# Redesigning a nanobody against HisH

Target, the bacterial imidazole glycerol phosphate synthase subunit HisH: MNSVSPPIGILRYNAGNIGSVQRALARLDIPVQVIETPDQLQDVSGLIFPGAGAANAAMRDLRERGLIESIRSFQKPFLGLCLGMQLLFDFSEEGTTECLGILKGKVKSLPENVIRPHMGWNRLSTGGYAYFVHSYICEPDDPGVITQTVQYGSPICAGVRQKNFFGVQWHPEKSAEAGDQFLLSFAQLCK

Starting nanobody: QVQLVESGGGLVQPGGSLRLSCVASGFDVSSYVMNWFRQAPGKEREFVAGVAWFGDITYYADSVKGRFTVSRDDAKNTVYLQMNSLKPEDTGVYYCKRPKSSNTPPLWGQGTQVTVSS

Predicted starting complex, target first:
């Protein structure tokens, strides 16, 4: 039984490697619980989806676990990381994948005039540096959902928010102080 | 050298208002989550309010929601707590805190006394 408030759930699926996210939250003294099924969502104060792997494989696994509708209807704070941000949208060119459709827009490959993947440290529009490793970018239909951008050939979407759904293209668990402050800010919302 | 210095406490009647300030030195408040805690006599410190690193997001304990407002002035490197409709239960020492991060210990201010009494 958790002591003060319910833990933040970390969503795991077959290809997921959640160890780095778990360790980052542990270093910040943020209680977490690994989530694999819809039933476990009742016991958490918020949810982090550290997406990894290909979009089509991730969506297939979420569907097989019965998590699609549970995520769509989730009312507490939700944070998608990297692929987890991308899956919030309608469609991804990666594997020609229909995604969660929570945010309007699509996910497209980075333009050919830049190196793919975008890999390394880069400066966020909100200040600070964050670690990126990705080959696809989110293109929201509504620019009002964009919370952060990053310059990589052109301005690309690095963060989004609509209602209780947040997403970042970068990896807070690998982004040192900026990552720590972002995770602390998200945890504060889950209280 | 980093530090947090609270001010603005005092004696006030029930229903009154106070504005607390927390001035930071040695780091920029705009880059950190910043929290207010309080400690009543004989009690443990309890969370009161916080402001997120970005997104203009604030959070409040249920006991102060609707009465207190936390804010930040980056130009003055200061975090504020506006306390309205004060009750005797709000009495205590109020502390500003920068929470710990992976390689940084938590930072507390010295505290400022708030007393709500007739």
């Amino acid at each position: 039984m958790n002591s003060v408030s319910p833990p933040i759930g970390i969503l795991r699926y077959n290809a997921g490697n959640i160890g780095s996210v778990q360790r980052a939250l542990a270093r910040l003294d943020i209680p977490v619980q690994v989530i694999e099924t819809p039933d476990q969502l009742q016991d958490v104060s918020g949810l982090i989806f550290p997406g990894a792997g290909a979009a089509n494989a991730a969506m297939r696994d979420l569907r097989e676990r019965g998590l699609i509708e549970s995520i769509r209807s989730f009312q507490k704070p939700f944070l998608g990381l990297c692929l987890g941000m991308q899956l919030l949208f309608d469609f991804s060119e990666e594997g020609t994948t229909e995604c969660l459709g929570i945010l309007k827009g699509k996910v497209k490959s980075l333009p050919e005039n830049v190196i793919r993947p975008h890999m390394g440290w880069n400066r966020l529009s909100t200040g600070g540096y964050a670690y990126f490793v990705h080959s696809y970018i989110c293109e929201p239909d509504d620019p009002g959902v964009i919370t952060q951008t990053v310059q990589y050939g052109s301005p690309i979407c690095a963060g989004v928010r609509q209602k209780n759904f947040f997403g970042v293209q970068w990896h807070p668990e690998k982004s040192a102080e900026a990552g720590d402050q972002f995770l602390l800010s998200f945890a504060q919302l889950c209280k | 050298q980093v530090q947090l210095v609270e001010s603005g406490g005092g004696l006030v009647q029930p229903g009154g208002s106070l504005r607390l300030s927390c001035v930071a030195s040695g780091f920029d408040v705009s880059s950190y989550v910043m929290n207010w805690f309080r400690q009543a006599p004989g009690k443990e410190r309890e969370f009161v309010a916080g402001v997120a690193w970005f997104g203009d997001i604030t959070y409040y304990a249920d006991s102060v929601k609707g009465r207190f407002t936390v804010s930040r002035d980056d130009a003055k490197n200061t975090v504020y707590l506006q306390m309205n409709s004060l009750k005797p239960e709000d009495t205590g020492v109020y502390y500003c805190k920068r929470p710990k991060s992976s390689n940084t210990p938590p930072l507390w201010g010295q505290g400022t006394q708030v007393t709500v009494s007739s």

The site was mostly helical, combining target R27 to D29 with A176 to L189 and the nearby strand residue F166. Numbering is sequential along each chain and follows no antibody scheme. All structures and binding outcomes were computed, not measured at the bench.

## Round 1

S30→R changed a CDR1 serine that had no stable contact with the target. With it in place, the nanobody was predicted to bind as before. The arginine found no steady partner either, probably lying too far from the site. The starting design remained the current lead.

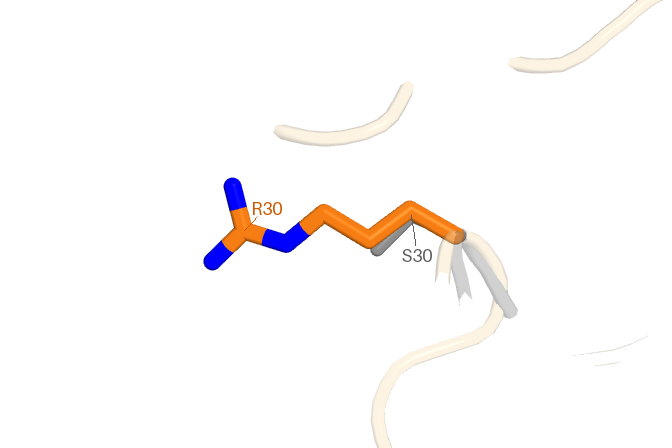
S30→R, with the old side chain gray and the new one orange; target residues, blue in close-ups, are too distant to appear here. These views use one predicted model apiece and draw its polar contacts as dashes; a bond that most other predictions lack is treated as absent in the text.

## Round 2

Y32→S and Y59→R replaced a CDR1 tyrosine lying against target E177 and Q181 and a CDR2 tyrosine lying against target Q188 and K191. The variant was predicted to bind far worse and was dropped.

S32 only grazed Q181, while R59 kept both neighbors but put a positive charge near K191. Lost packing, charge repulsion or both could have been responsible.

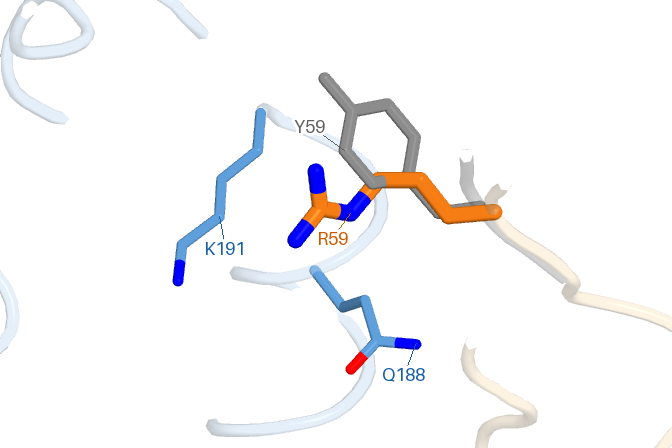
Y59→R beside target Q188 and K191.

## Round 3

K100→L removed a CDR3 lysine that rested on target D29, formed a salt bridge with it and hydrogen-bonded to the backbone of target R27. Predicted binding worsened sharply, and K100 stayed.

The variant could not be placed reliably on the target. Leucine offers neither a charge nor a side-chain hydrogen-bond donor, so an anchor had probably been lost.

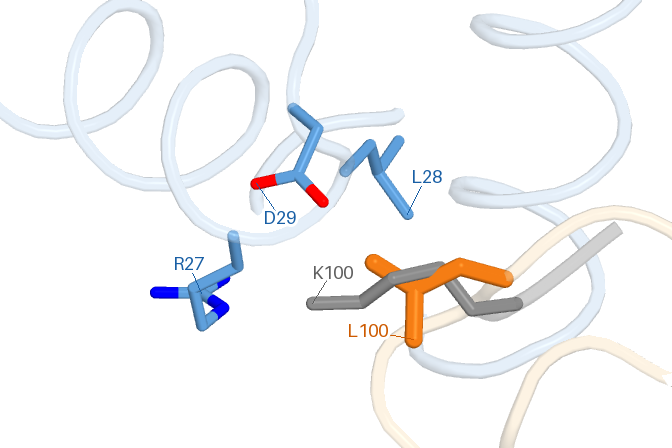
K100→L beside target R27, L28 and D29.

## Round 4

Y32→R replaced the ring against target E177 and Q181, and G50→M enlarged a CDR2 glycine that just reached target Q188. Once both were made, modelled binding was much looser, and neither was kept.

No dependable complex emerged. Arginine may have substituted poorly for the ring despite the nearby glutamate, or methionine may have crowded its surroundings.

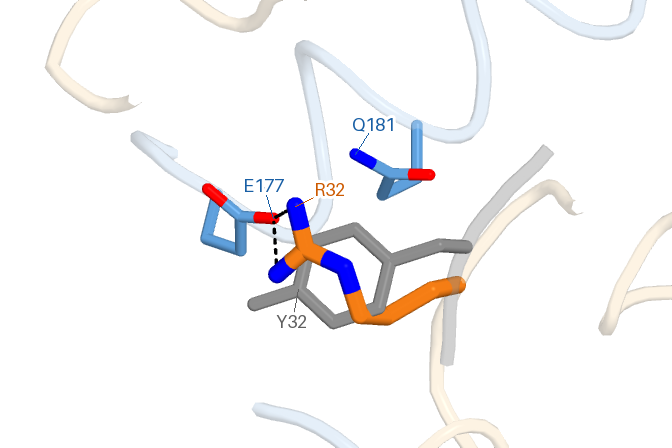
Y32→R beside target E177 and Q181.

## Round 5

Y59→F took the hydroxyl off the ring against target Q188 and K191. Alongside it, S102→N changed a CDR3 serine that leaned on target R27 and hydrogen-bonded to both R27 and D180. The variant was computed to bind far worse and was set aside.

Its position was too uncertain to read contacts. Asparagine might have been too large for the serine's niche, but a role for the missing tyrosine hydroxyl could not be excluded.

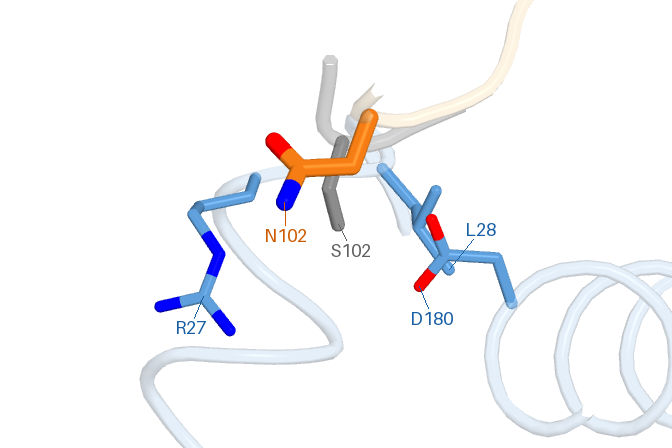
S102→N beside target R27, L28 and D180.

## Round 6

S101→R changed a CDR3 serine that hydrogen-bonded to target E177 and sat against D180. Predicted binding fell steeply, leaving the current lead unchanged.

There was no trustworthy binding geometry. Although two acidic neighbors might seem to invite arginine, its bulk may have outweighed any attraction.

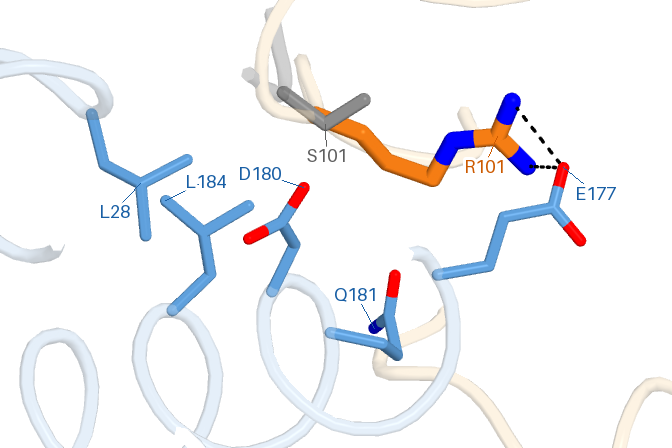
S101→R among target L28, E177, D180, Q181 and L184.

## Round 7

N35→I in CDR1 and T104→A in CDR3 replaced polar residues in faint contact with target Q188 and E177, respectively. With this pair, the nanobody was expected to bind much more loosely, so both were discarded.

I35 settled against Q188, and A104 remained marginal. Binder F54, P99 and N103 gained contacts with target T126, L184 and E177, respectively, while binder S102 lost its hold on target R27. These mixed shifts did not explain so large a drop.

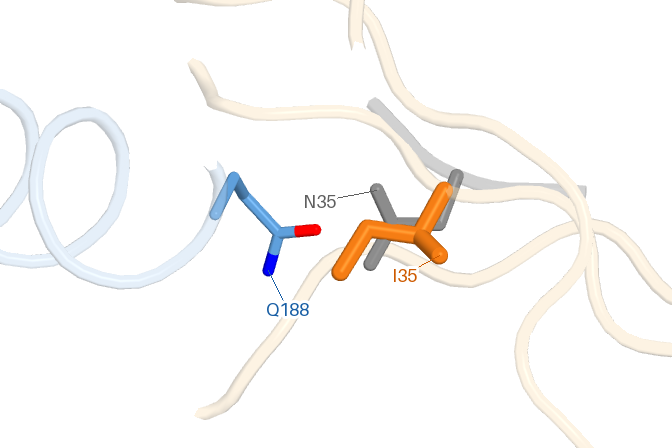
N35→I beside target Q188.

## Round 8

V51→S changed a CDR2 valine that only brushed target Q188. The variant was predicted to bind about as well and was not carried forward. Serine made equally slight contact, suggesting that neither side chain contributed much to the interface.

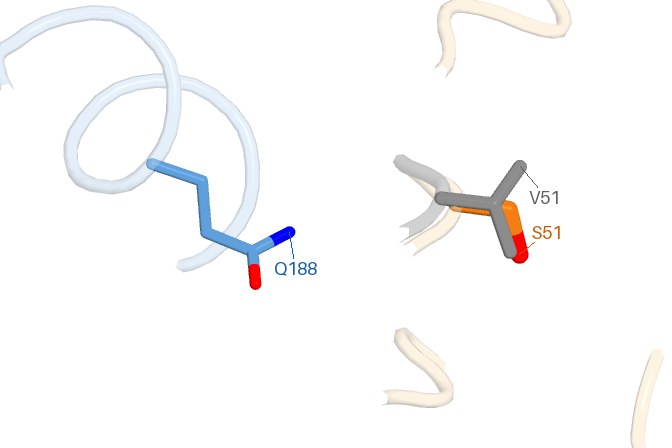
V51→S beside target Q188.

## Round 9

Y32→F removed the hydroxyl from the ring against target E177 and Q181. W53→V shrank a CDR2 tryptophan that covered target Q181 and F182 and hydrogen-bonded through its backbone to S185. Computed binding improved, and the variant became the current lead.

F32 kept the tyrosine's packing, suggesting that the hydroxyl was dispensable. V53 gave up F182 but retained Q181 and the backbone bond. No new contact accounted for the gain, and neither change could be credited alone.

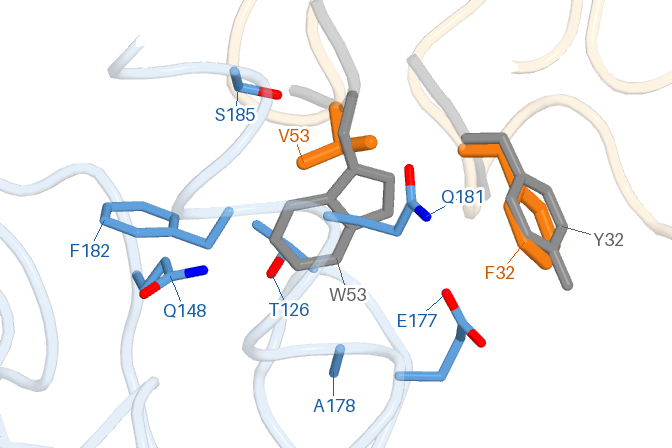
W53→V and Y32→F with target residues including E177, Q181, F182 and S185.

## Round 10

S101→L replaced the serine bonded to target E177 and resting on D180. With leucine there, predicted binding was far weaker than for the current lead, and serine stayed.

The binding mode could not be resolved. Both arginine and leucine had now fared badly here, which suggested a need for a small hydrogen-bonding side chain.

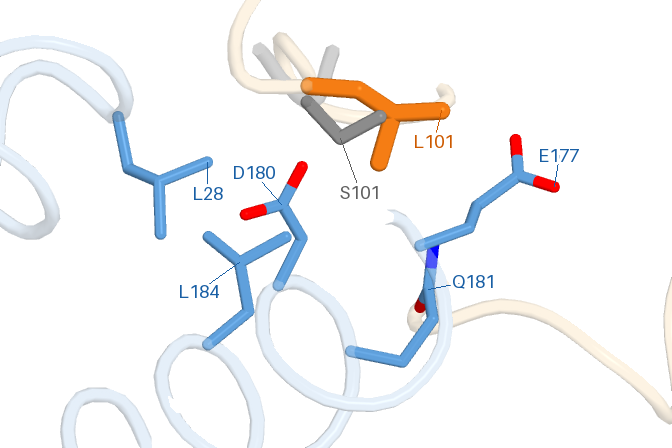
S101→L among target L28, E177, D180, Q181 and L184.

## Round 11

K100→R and N103→Y both altered CDR3. The lysine had engaged target D29 and the R27 backbone, whereas the asparagine hardly reached target D180. The variant was predicted to bind better and took over as the current lead.

R100 preserved the salt bridge and hydrogen bond, and Y103 spread across target A176, E177 and D180. Binder S102 lost its hydrogen bond to R27. The ring's added packing plausibly helped, though its effect was not separated from the arginine's.

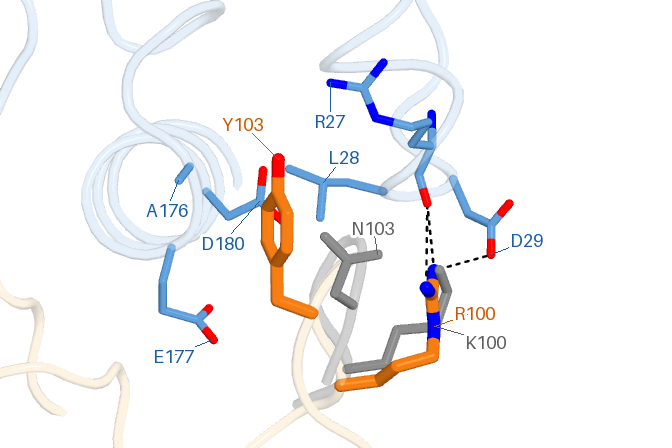
K100→R and N103→Y with target R27, L28, D29, A176, E177 and D180.

## Round 12

V33→L lengthened a CDR1 residue that touched target L184 and S185 and hydrogen-bonded through its backbone to Q181. Modelled binding improved, and L33 joined the current lead.

Leucine kept the backbone bond and the L184 contact and reached Q188 in place of S185, while binder S102 stopped leaning on target R27. The longer nonpolar side chain probably filled the space along the helix better.

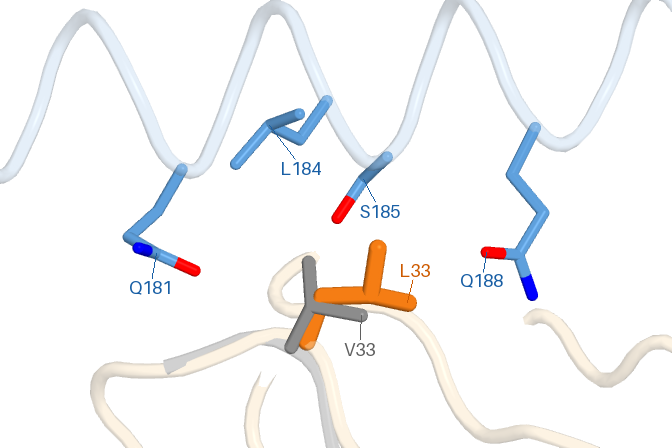
V33→L beside target Q181, L184, S185 and Q188.

## Round 13

S31→N changed a CDR1 serine that skimmed target Q181. After the swap, the nanobody was expected to bind as before, and the current lead stood.

Asparagine was just as peripheral, which probably explained the neutral result. Binder I57 lost contact with target F166 at no evident cost.

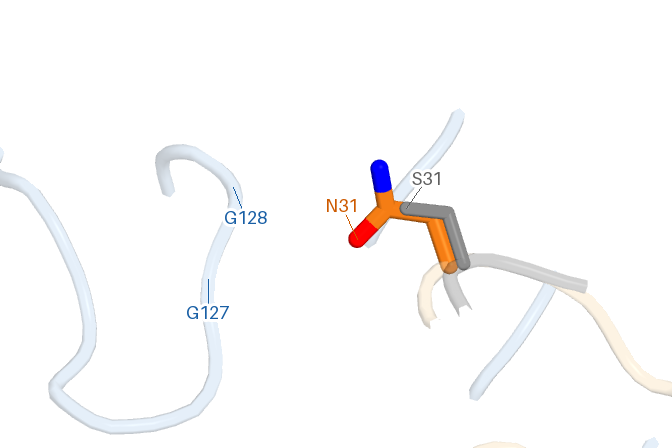
S31→N near target G127 and G128.

## Round 14

N35→G removed a side chain that by now hydrogen-bonded to target Q188. S102→A changed a serine bonded to target D180 through both hydroxyl and backbone. The variant was predicted to bind worse and was not kept.

G35 had no lasting contact, and A102 retained only the backbone bond. Binder L33 lost target Q188, although binder V53 and P99 picked up target F182 and L184. The new packing apparently failed to offset the lost hydrogen bonds, but each change's share was unknown.

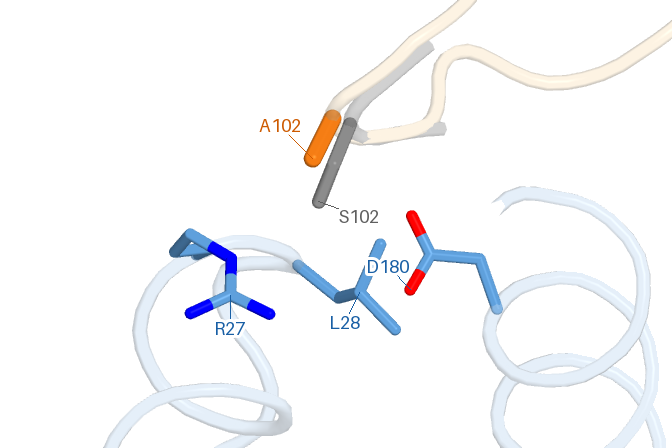
S102→A beside target R27, L28 and D180.

## Round 15

S31→E put an acid in place of the serine at the fringe of target Q181. Predicted binding held, and the current lead was retained. Like serine and asparagine, glutamate scarcely met the target, consistent with a tolerant edge position.

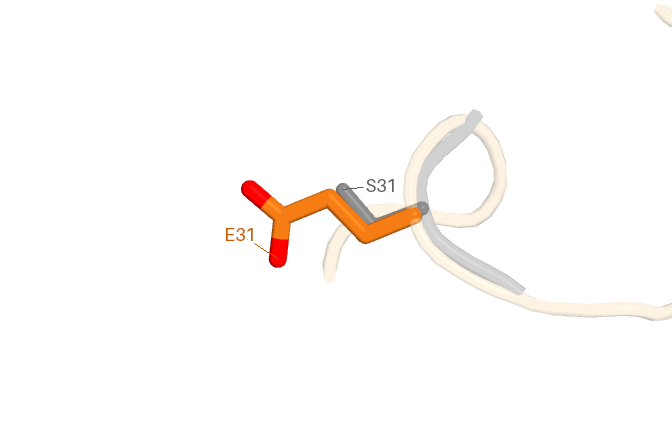
S31→E, with no target residue near enough to draw.

## Round 16

L33→N put a similarly sized polar residue where leucine lay against target L184 and Q188 and made a backbone bond to Q181. With asparagine there, the nanobody was predicted to bind far more loosely, so leucine stayed.

N33 added hydrogen bonds to Q181 and S185 but lost the packing. The bonds from binder N35 to target Q188 and from binder V53 to target S185 also vanished. Burying an amide costs it contact with water, and the new bonds probably could not replace the nonpolar fit that valine and leucine supplied.

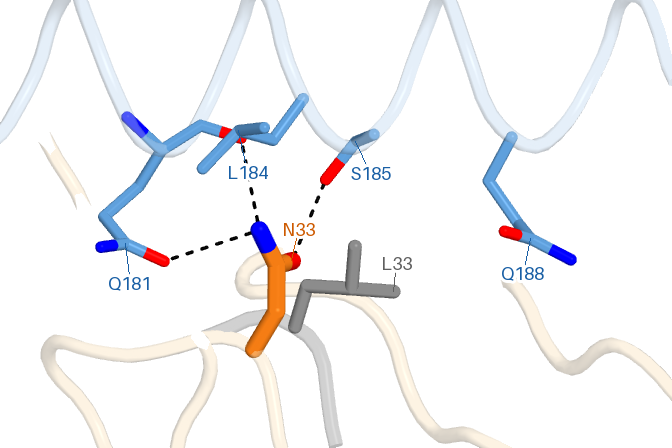
L33→N beside target Q181, L184, S185 and Q188.

## The final design and what the target favors

The best design came from round 12 and carried Y32→F, V33→L, W53→V, K100→R and N103→Y. It had a confidently modelled interface and was predicted to bind far better than the starting nanobody.

Final sequence: QVQLVESGGGLVQPGGSLRLSCVASGFDVSSFLMNWFRQAPGKEREFVAGVAVFGDITYYADSVKGRFTVSRDDAKNTVYLQMNSLKPEDTGVYYCKRPRSSYTPPLWGQGTQVTVSS

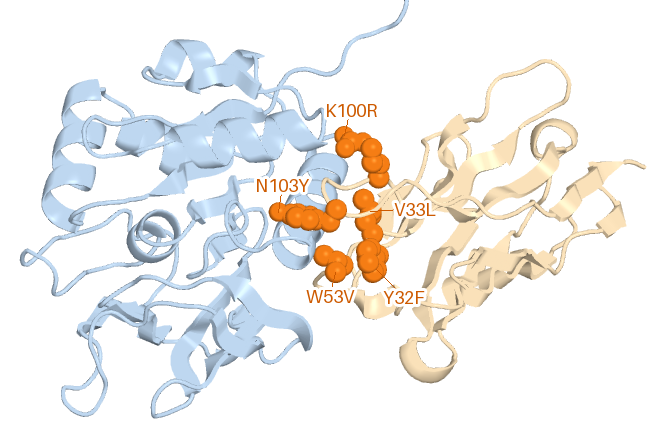
The final complex, with the target pale blue, the binder pale orange and side chains that differ from the start as orange spheres.

Along the target helix, the predictions favored an aromatic ring at binder position 32 against target E177 and Q181, and a nonpolar residue at 33, best leucine, against L184 and Q188. Binder N35 supplied a hydrogen bond to Q188. In CDR2, valine sufficed at 53, with its backbone bonded to target S185. Binder F54, never varied, lay against target F166, F182 and F186, while binder Y59 met Q188 and L189 and bonded to the S185 backbone.

In CDR3, the predictions favored a positive side chain at 100 for target D29, small hydroxyl-bearing residues at 101 and 102 for E177 and D180, and tyrosine at 103 over A176, E177 and D180. Binder T104 also bonded to E177. The preferences at 32, 35, 53, 59 and 102 to 104 were less certain because they rested on paired changes.

The predictions argued most clearly against leucine at binder position 100, bulk at 101 and a polar amide at 33, and more tentatively against a positive charge at 59, near target K191. The changes tried at binder positions 30, 31 and 51 made little predicted difference.